# A nanobody against a bacterial methyltransferase-family protein

The target was a bacterial methylated-DNA-[protein]-cysteine S-methyltransferase DNA binding domain-containing protein.

Target sequence: MKDLIEEIPKTMEKFMGCAGKMVKPSPNTVADLIANIHSGELATITQLRAQLANDFEVQTACPAAIMKSLVILSKSNPDAPYWRVIKNKGELIAKFPGGLLQHAQLLENEGLKIDPNKKTPVVIDFKSKLSTAFS

Starting nanobody, numbered sequentially along the chain: EVQLVESGGGLVQAGGSLRLSCAASGSISSIIVMGWYRQAPGKQRVVVASILSDGGAYYSNSVKGRFTISRDNAKNTVYLQMNSLKPEDTAVYYCWLFDDDLADYWGQGTQVTVSS

Folding the sequences together gives this model.
């Protein structure tokens, strides 16, 4: 799989928040990107999208393509730190192997605290743990 | 319906070589990843090697430098060349693929036994 640069369809501009071009990153590109997230740190999908948009000189990155690449990495390259990626409000990602419980365990092993009292678990104080490697 | 047909397993002396192959057939959409997992007795199934459709390969640390994965996209076939085999490589090896609908498909497994 290779990185794809596509025009944002006019029907998708409101959802994407812009017009122009987007990148659909490959698993290798996402692996290289998330390698910068160290143990005890996190990155949101929004942070990854912004960095990819900058790196590829396009207006945005496709969030579905990022998620697909993370799921592929979680199964094909378990050394890539896919578990350090969270959703934009600090939510864990159910699509990872072992579901929300395993995602929580991987993060807890790295000293992060998870709020168990929500339908989708959230990293407590996640903003303070966001990596500074991204824009 | 997707079918994975594995071949090439067997019994080999330590230091020897084996070549696994696995052909995918049936109603296959776009195959993103092919590869092998292995399961040793009493252990969980773990990835050994995987290869993306563009040729990007991953190897677990225990097999780097000894195993080589390759694929033939036209034949939907993945190969694992296993050199310098060790008794620790003894396991059932499962062919695996992952499609662009995020579905996994598994072979039935082939036994690899490495004697000292």
């Amino acid at each position: 799989m290779k990185d794809l640069i596509e025009e944002i369809p006019k029907t998708m501009e409101k959802f994407m928040g812009c017009a122009g071009k987007m990148v659909k990153p490959s698993p290798n590109t996402v692996a290289d990107l998330i390698a910068n997230i160290h143990s005890g740190e996190l990155a949101t999908i929004t942070q990854l999208r912004a960095q990819l948009a900058n790196d590829f000189e396009v207006q945005t990155a496709c969030p579905a393509a990022i998620m697909k690449s993370l799921v592929i990495l979680s199964k094909s390259n378990p050394d890539a730190p896919y578990w350090r990626v969270i959703k934009n409000k600090g939510e864990l990602i159910a699509k990872f192997p072992g579901g929300l419980l395993q995602h929580a365990q991987l993060l807890e092993n790295e000293g992060l605290k998870i709020d168990p009292n929500k339908k989708t678990p959230v990293v407590i104080d996640f903003k303070s743990k966001l990596s500074t490697a991204f824009s | 319906e997707v079918q994975l047909v594995e071949s090439g397993g067997g019994l080999v002396q330590a230091g020897g070589s084996l070549r696994l192959s696995c052909a995918a057939s049936g109603s296959i959409s776009s195959i993103i990843v092919m590869g092998w997992y292995r399961q040793a007795p009493g252990k969980q199934r773990v990835v050994v090697a995987s290869i993306l459709s563009d040729g990007g390969a991953y190897y677990s640390n225990s097999v780097k430098g000894r195993f080589t994965i390759s694929r033939d996209n036209a034949k939907n076939t993945v190969y694992l060349q296993m050199n310098s085999l060790k008794p620790e490589d003894t396991a059932v090896y499962y062919c695996w693929l992952f499609d662009d609908d995020l579905a996994d498909y598994w072979g039935q497994g082939t036994q690899v036994t490495v004697s000292s």

All structures and outcomes below came from computational prediction, and none was measured in a laboratory.

## The contacts around target residues 72 to 79

The first step gave the nanobody valine in place of Ile32, in CDR1, and threonine in place of Trp96, in CDR3. Predicted binding was essentially unchanged, and the starting design remained the current lead. Valine preserved the packing against target Met1 and Ile72, whereas threonine lost the indole's contacts with Lys75 and Ser76. Binder Tyr37 also lost its hydrogen bond to the target's Lys75 backbone, but binder Ser50 gained one there, perhaps in compensation.

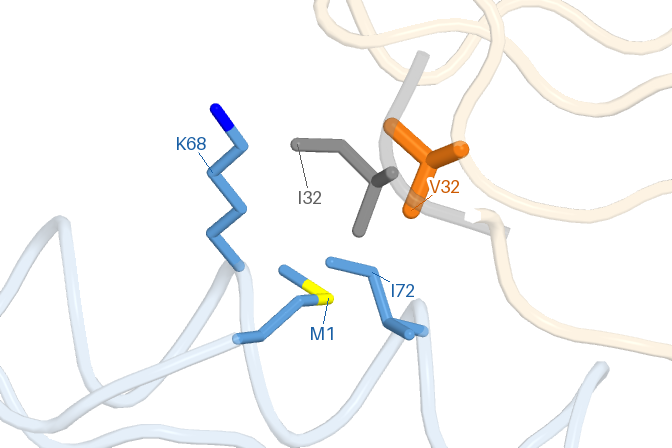
Valine in place of Ile32 near target Met1, Lys68 and Ile72, with the old side chain gray, the new one orange and target residues blue. Dashes in these pictures mark polar contacts in a single prediction; the text goes by what most predictions agree on, which may be fewer bonds.

Next came arginine in place of Ser30 and phenylalanine in place of Tyr58. The pair was predicted to weaken binding and yielded no reliable complex. Ser30 had made no lasting contact, while Tyr58, in CDR2, had lain along target residues Ser76 to Asp79 and hydrogen-bonded to Asp79. Phenylalanine lacks the hydroxyl for that bond, although the new arginine may also have mattered.

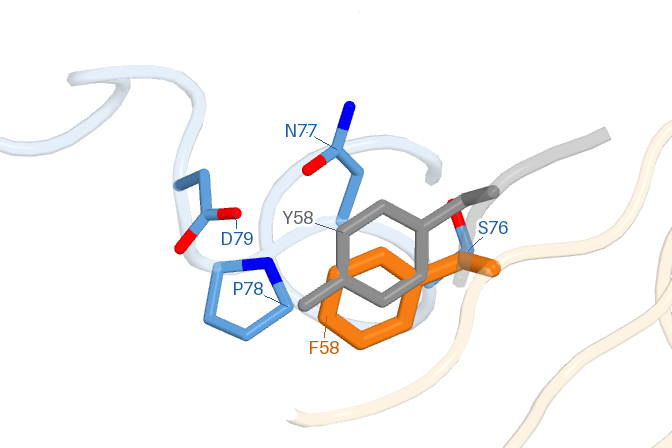
Phenylalanine in place of Tyr58, with target Ser76, Asn77, Pro78 and Asp79.

With leucine in place of Ser53 and lysine in place of Trp96, predicted affinity was lower, and the binding mode became uncertain. Ser53 had hydrogen-bonded to the backbone of target Met1. The lysine put a positive charge where tryptophan had touched target Lys75, so repulsion was one possible cause.

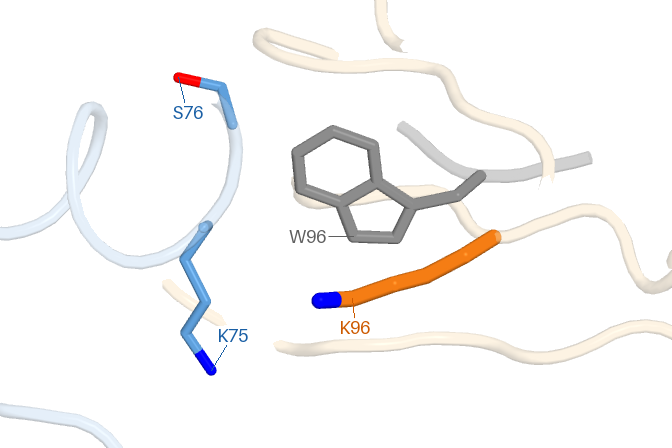
Lysine in place of Trp96, with target Lys75 and Ser76.

Serine in place of Tyr58, combined with glutamine in place of Trp96, reduced predicted binding. No dependable arrangement emerged. Both aromatic rings had rested on the target's stretch from Lys75 to Asp79, and smaller polar side chains probably could not cover the same surface.

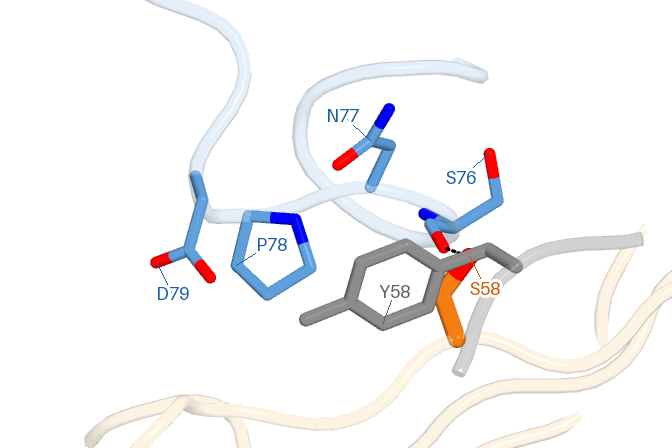
Serine in place of Tyr58, with target Ser76 through Asp79.

## CDR1, CDR2 and the surface around target Asn28

The fifth step returned to valine in place of Ile32, now with serine in place of Gly56. Predicted binding improved, and this variant became the current lead. Val32 still packed against target Met1 and Ile72. Gly56 had only grazed target Asn28, but serine formed a hydrogen bond with it, and binder Asp54 left Met1 to bond with Asn28 too. Binder Leu102 also gained contact with target Val71. The new polar pairing offered a plausible explanation, though serine was never tested alone.

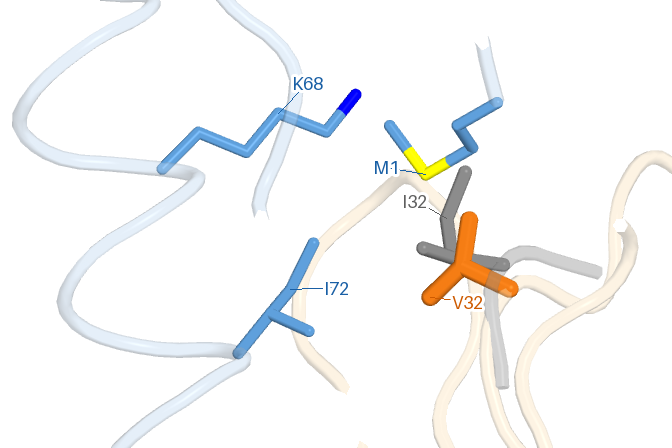
Valine in place of Ile32, with target Met1, Lys68 and Ile72.

Alanine in place of Ser50 and threonine in place of Asp54 were predicted to impair binding severely, leaving the complex poorly defined. Ser50 had hydrogen-bonded to the backbone of target Ser76, which an alanine side chain cannot do. The shorter, uncharged threonine may likewise have been unable to reproduce aspartate's bond to target Asn28.

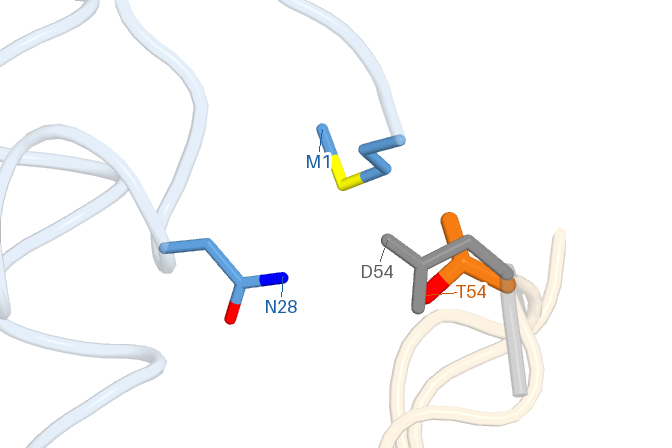
Threonine in place of Asp54, with target Met1 and Asn28.

Predicted affinity was also far lower with phenylalanine in place of Ser50 and histidine in place of Leu52. The nanobody could not be placed with confidence. Leu52 had only brushed target Pro27, Asn28, Ile72 and Ser76, but Ser50 had fitted closely against Ser76, where a bulky ring without a hydroxyl may have caused crowding.

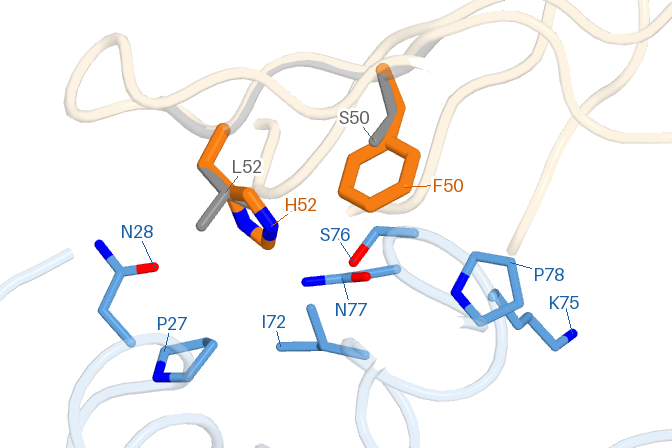
Histidine in place of Leu52 and phenylalanine in place of Ser50, laid onto the earlier design's pose near target Pro27, Asn28 and Ser76.

The eighth step introduced threonine in place of Leu52 and isoleucine in place of Tyr58. Predicted binding was greatly reduced, with no convincing docked structure. Leu52's contacts had been marginal, so the likelier cost was the tyrosine's broad face against target Asn77, Pro78 and Asp79.

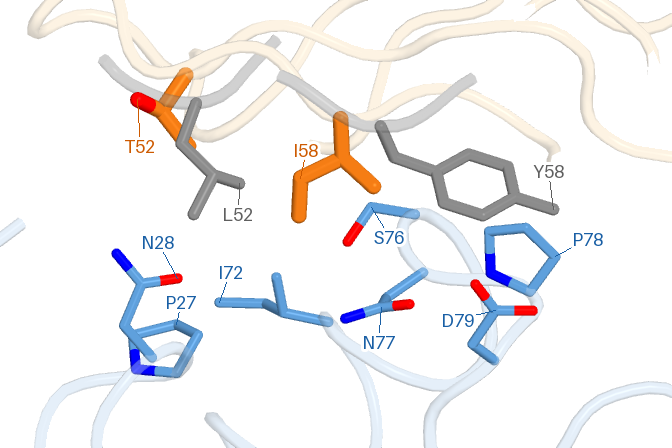
Isoleucine in place of Tyr58 and threonine in place of Leu52, with target Pro27, Asn28 and Ser76 through Asp79.

Leucine in place of Val33, together with glutamate in place of Asp54, was predicted to weaken binding sharply. Again the orientation was unresolved. Val33 had packed on target Ser76, and Asp54 had bonded to target Asn28. Each substitution kept the chemical class but added a carbon, suggesting that at least one site was sensitive to length.

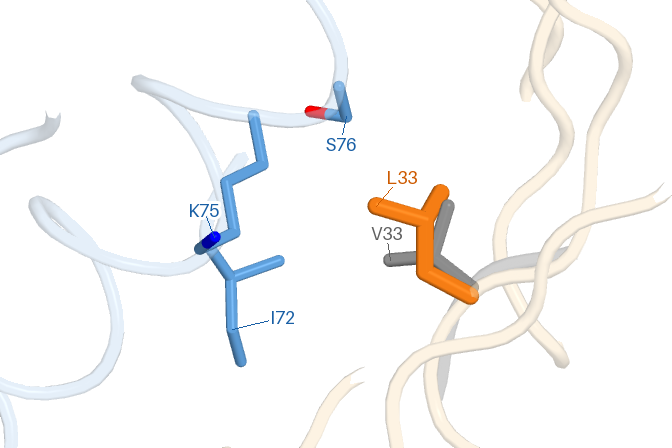
Leucine in place of Val33, with target Ile72, Lys75 and Ser76.

## CDR3 and the helix bearing target Lys68 and Lys75

The tenth step restored isoleucine in place of Val32 and added leucine in place of Asp100. Predicted affinity was lower. Isoleucine made the same contacts as valine, but Leu100 hardly reached target Lys68, which aspartate had held through a salt bridge and a backbone hydrogen bond. Binder Asp54 also swung from target Asn28 back to Met1, and binder Ser53 lost its bond to Met1. Removing the charge pair probably contributed, as may the CDR2 rearrangement.

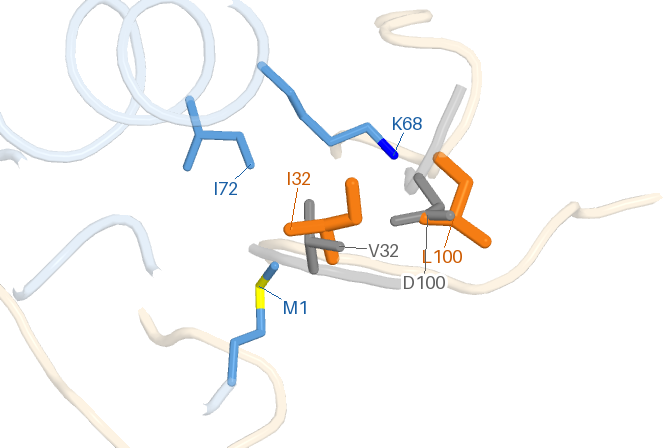
Isoleucine in place of Val32 and leucine in place of Asp100, with target Met1, Lys68 and Ile72.

Leucine in place of Phe98 and glutamate in place of Asp104 were predicted to strengthen binding greatly, and both entered the current lead. Leu98 kept the ring's contacts with target Ile72 and Lys75 but not Val71, while binder Leu102 gained contact with Ile72. Glu104 retained the packing and salt bridge with Lys75. Snugger packing or a better-placed carboxylate may have helped, but these modest contact changes did not explain so large a gain.

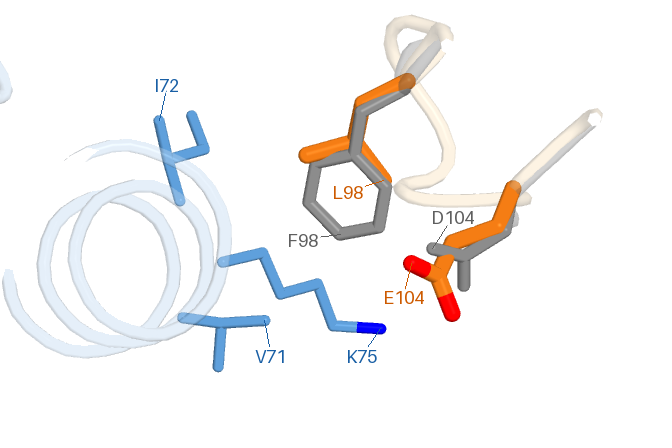
Leucine in place of Phe98 and glutamate in place of Asp104, with target Val71, Ile72 and Lys75.

## The binder's CDR2 face and its neighbors

Threonine in place of Ser50 and leucine in place of Tyr58 made predicted affinity much lower. Threonine maintained serine's hydrogen bond and packing at target Ser76. Leu58, however, touched only target Asn77, giving up Pro78 and Asp79, which pointed to the missing tyrosine as the more probable cause.

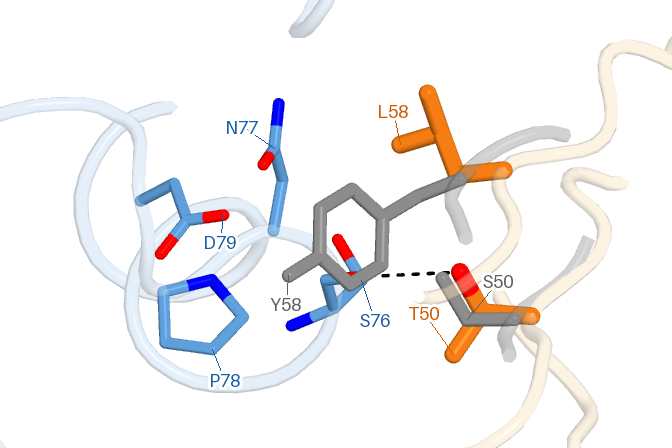
Leucine in place of Tyr58 and threonine in place of Ser50, with target Ser76 through Asp79.

With leucine in place of Ser50 and tryptophan in place of Leu52, predicted binding fell steeply, and no trustworthy complex formed. Leucine lacked the hydroxyl that had bonded to the target's Ser76 backbone. Tryptophan replaced a side chain that had merely skimmed the target, and enlarging both neighbors may have overfilled the space.

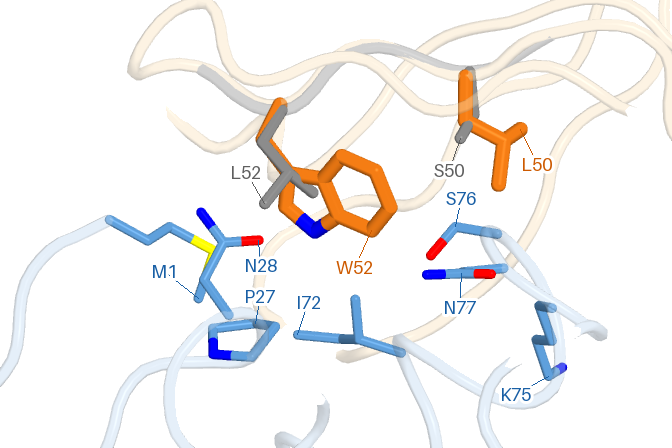
Tryptophan in place of Leu52 and leucine in place of Ser50, laid onto the earlier design's pose near target Pro27, Asn28, Ile72 and Ser76.

The fourteenth step paired phenylalanine in place of Tyr58 with arginine in place of Trp96. It was predicted to impair binding heavily. Phe58 kept only the contact with target Asn77, so a ring alone did not preserve tyrosine's footprint here. Arg96 bonded to the backbone of target Lys75, but binder Glu104 lost its packing and salt bridge with that lysine, possibly because the added positive charge competed for the carboxylate.

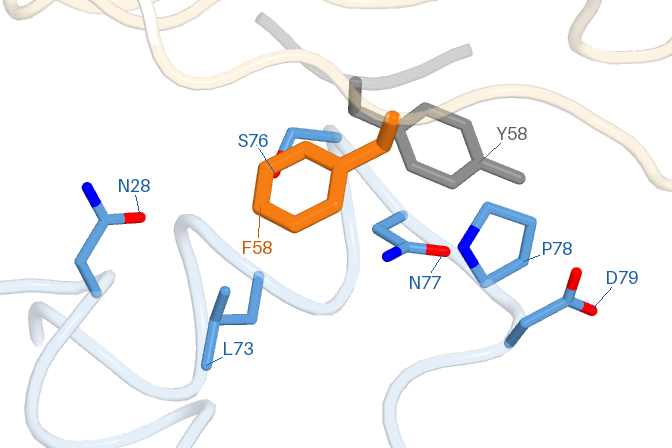
Phenylalanine in place of Tyr58, with target Ser76, Asn77, Pro78 and Asp79.

Tyrosine in place of Val32 and asparagine in place of Leu52 reduced predicted binding. Tyr32 kept the contacts with target Met1 and Ile72 and added packing and a hydrogen bond at Lys68, while Asn52 settled against Met1. Binder Asp100, however, lost its salt bridge to Lys68. The new contacts apparently did not repay that loss.

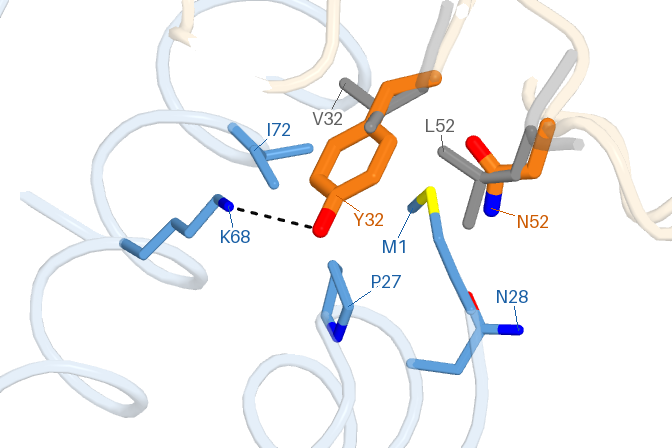
Tyrosine in place of Val32 and asparagine in place of Leu52, with target Met1, Pro27, Asn28, Lys68 and Ile72.

Asparagine in place of Ser29 and tyrosine in place of Leu52 improved predicted binding, and both were carried into the current lead. Neither residue at position 29 made steady contact with the target. Where leucine had been only loosely engaged, Tyr52 packed against target Ser76 and hydrogen-bonded to it. That made tyrosine the likelier contributor, although the substitutions were not separated.

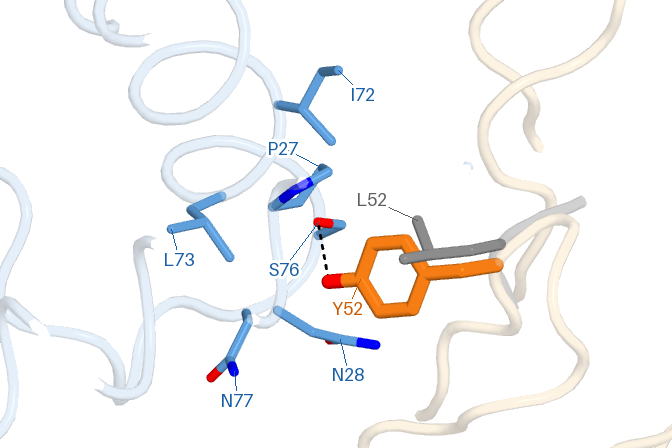
Tyrosine in place of Leu52, with target Pro27, Asn28, Ile72 and Ser76.

Valine in place of Tyr58 and isoleucine in place of Leu102 were predicted to weaken binding. Val58 touched only target Asn77, losing the packing on Pro78 and Asp79 and the hydrogen bond to Asp79. Ile102 still met target Lys68 and Ile72 but missed Val71. A new salt bridge from binder Lys64 to target Asp79 seemingly could not offset these losses.

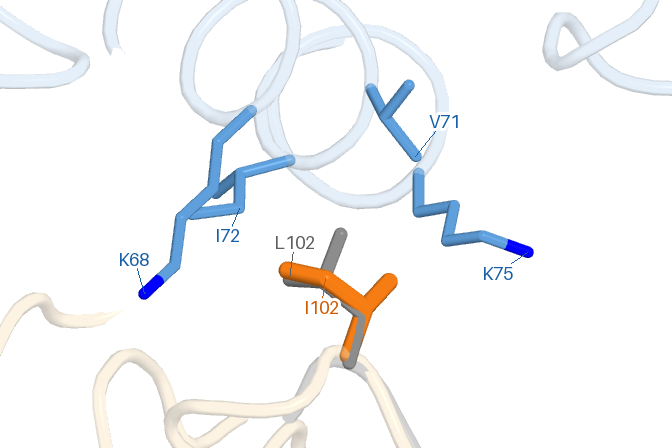
Isoleucine in place of Leu102, with target Lys68, Val71, Ile72 and Lys75.

## The interface as a whole

The best design came from the sixteenth step and differed from the start at Asn29, Val32, Tyr52, Ser56, Leu98 and Glu104. Its interface was confidently modelled, and its predicted affinity was far higher than the starting nanobody's.

Its sequence: EVQLVESGGGLVQAGGSLRLSCAASGSINSIVVMGWYRQAPGKQRVVVASIYSDGSAYYSNSVKGRFTISRDNAKNTVYLQMNSLKPEDTAVYYCWLLDDDLAEYWGQGTQVTVSS

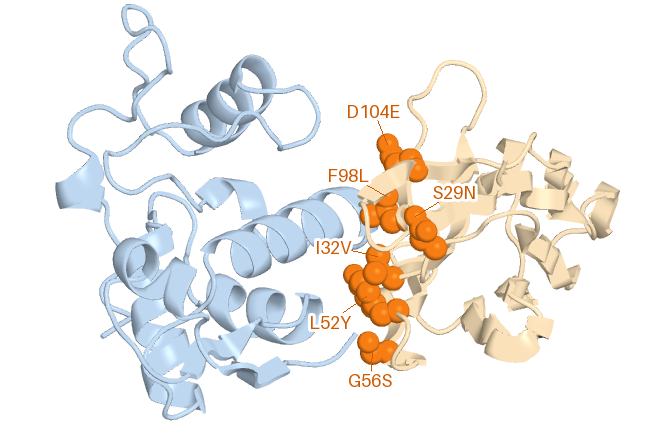
The whole final complex, with the target pale blue, the binder pale orange and side chains that differ from the start as orange spheres.

Because substitutions came in pairs, preferences at single positions remained inferences. Along the target's helix, the predictions favored aliphatic packing around Val71 and Ile72 from binder Val32, Leu98 and Leu102, flanked by acidic side chains: binder Asp100 for target Lys68 and binder Glu104 for target Lys75. Around target Ser76, they favored a compact Val33, a small hydroxyl-bearing residue at binder position 50 and tyrosine at 52. Binder Asp54 and Ser56 supplied hydrogen bonds to target Asn28, while binder Tyr58 covered the target's Asn77 to Asp79 loop.

The predictions disfavored every variant that replaced Tyr58, as well as those with bulk at binder position 50 or a positive charge at 96, although threonine at 96 was tolerated alongside Val32. They also argued against giving up either lysine salt bridge, even in exchange for a new hydrogen bond.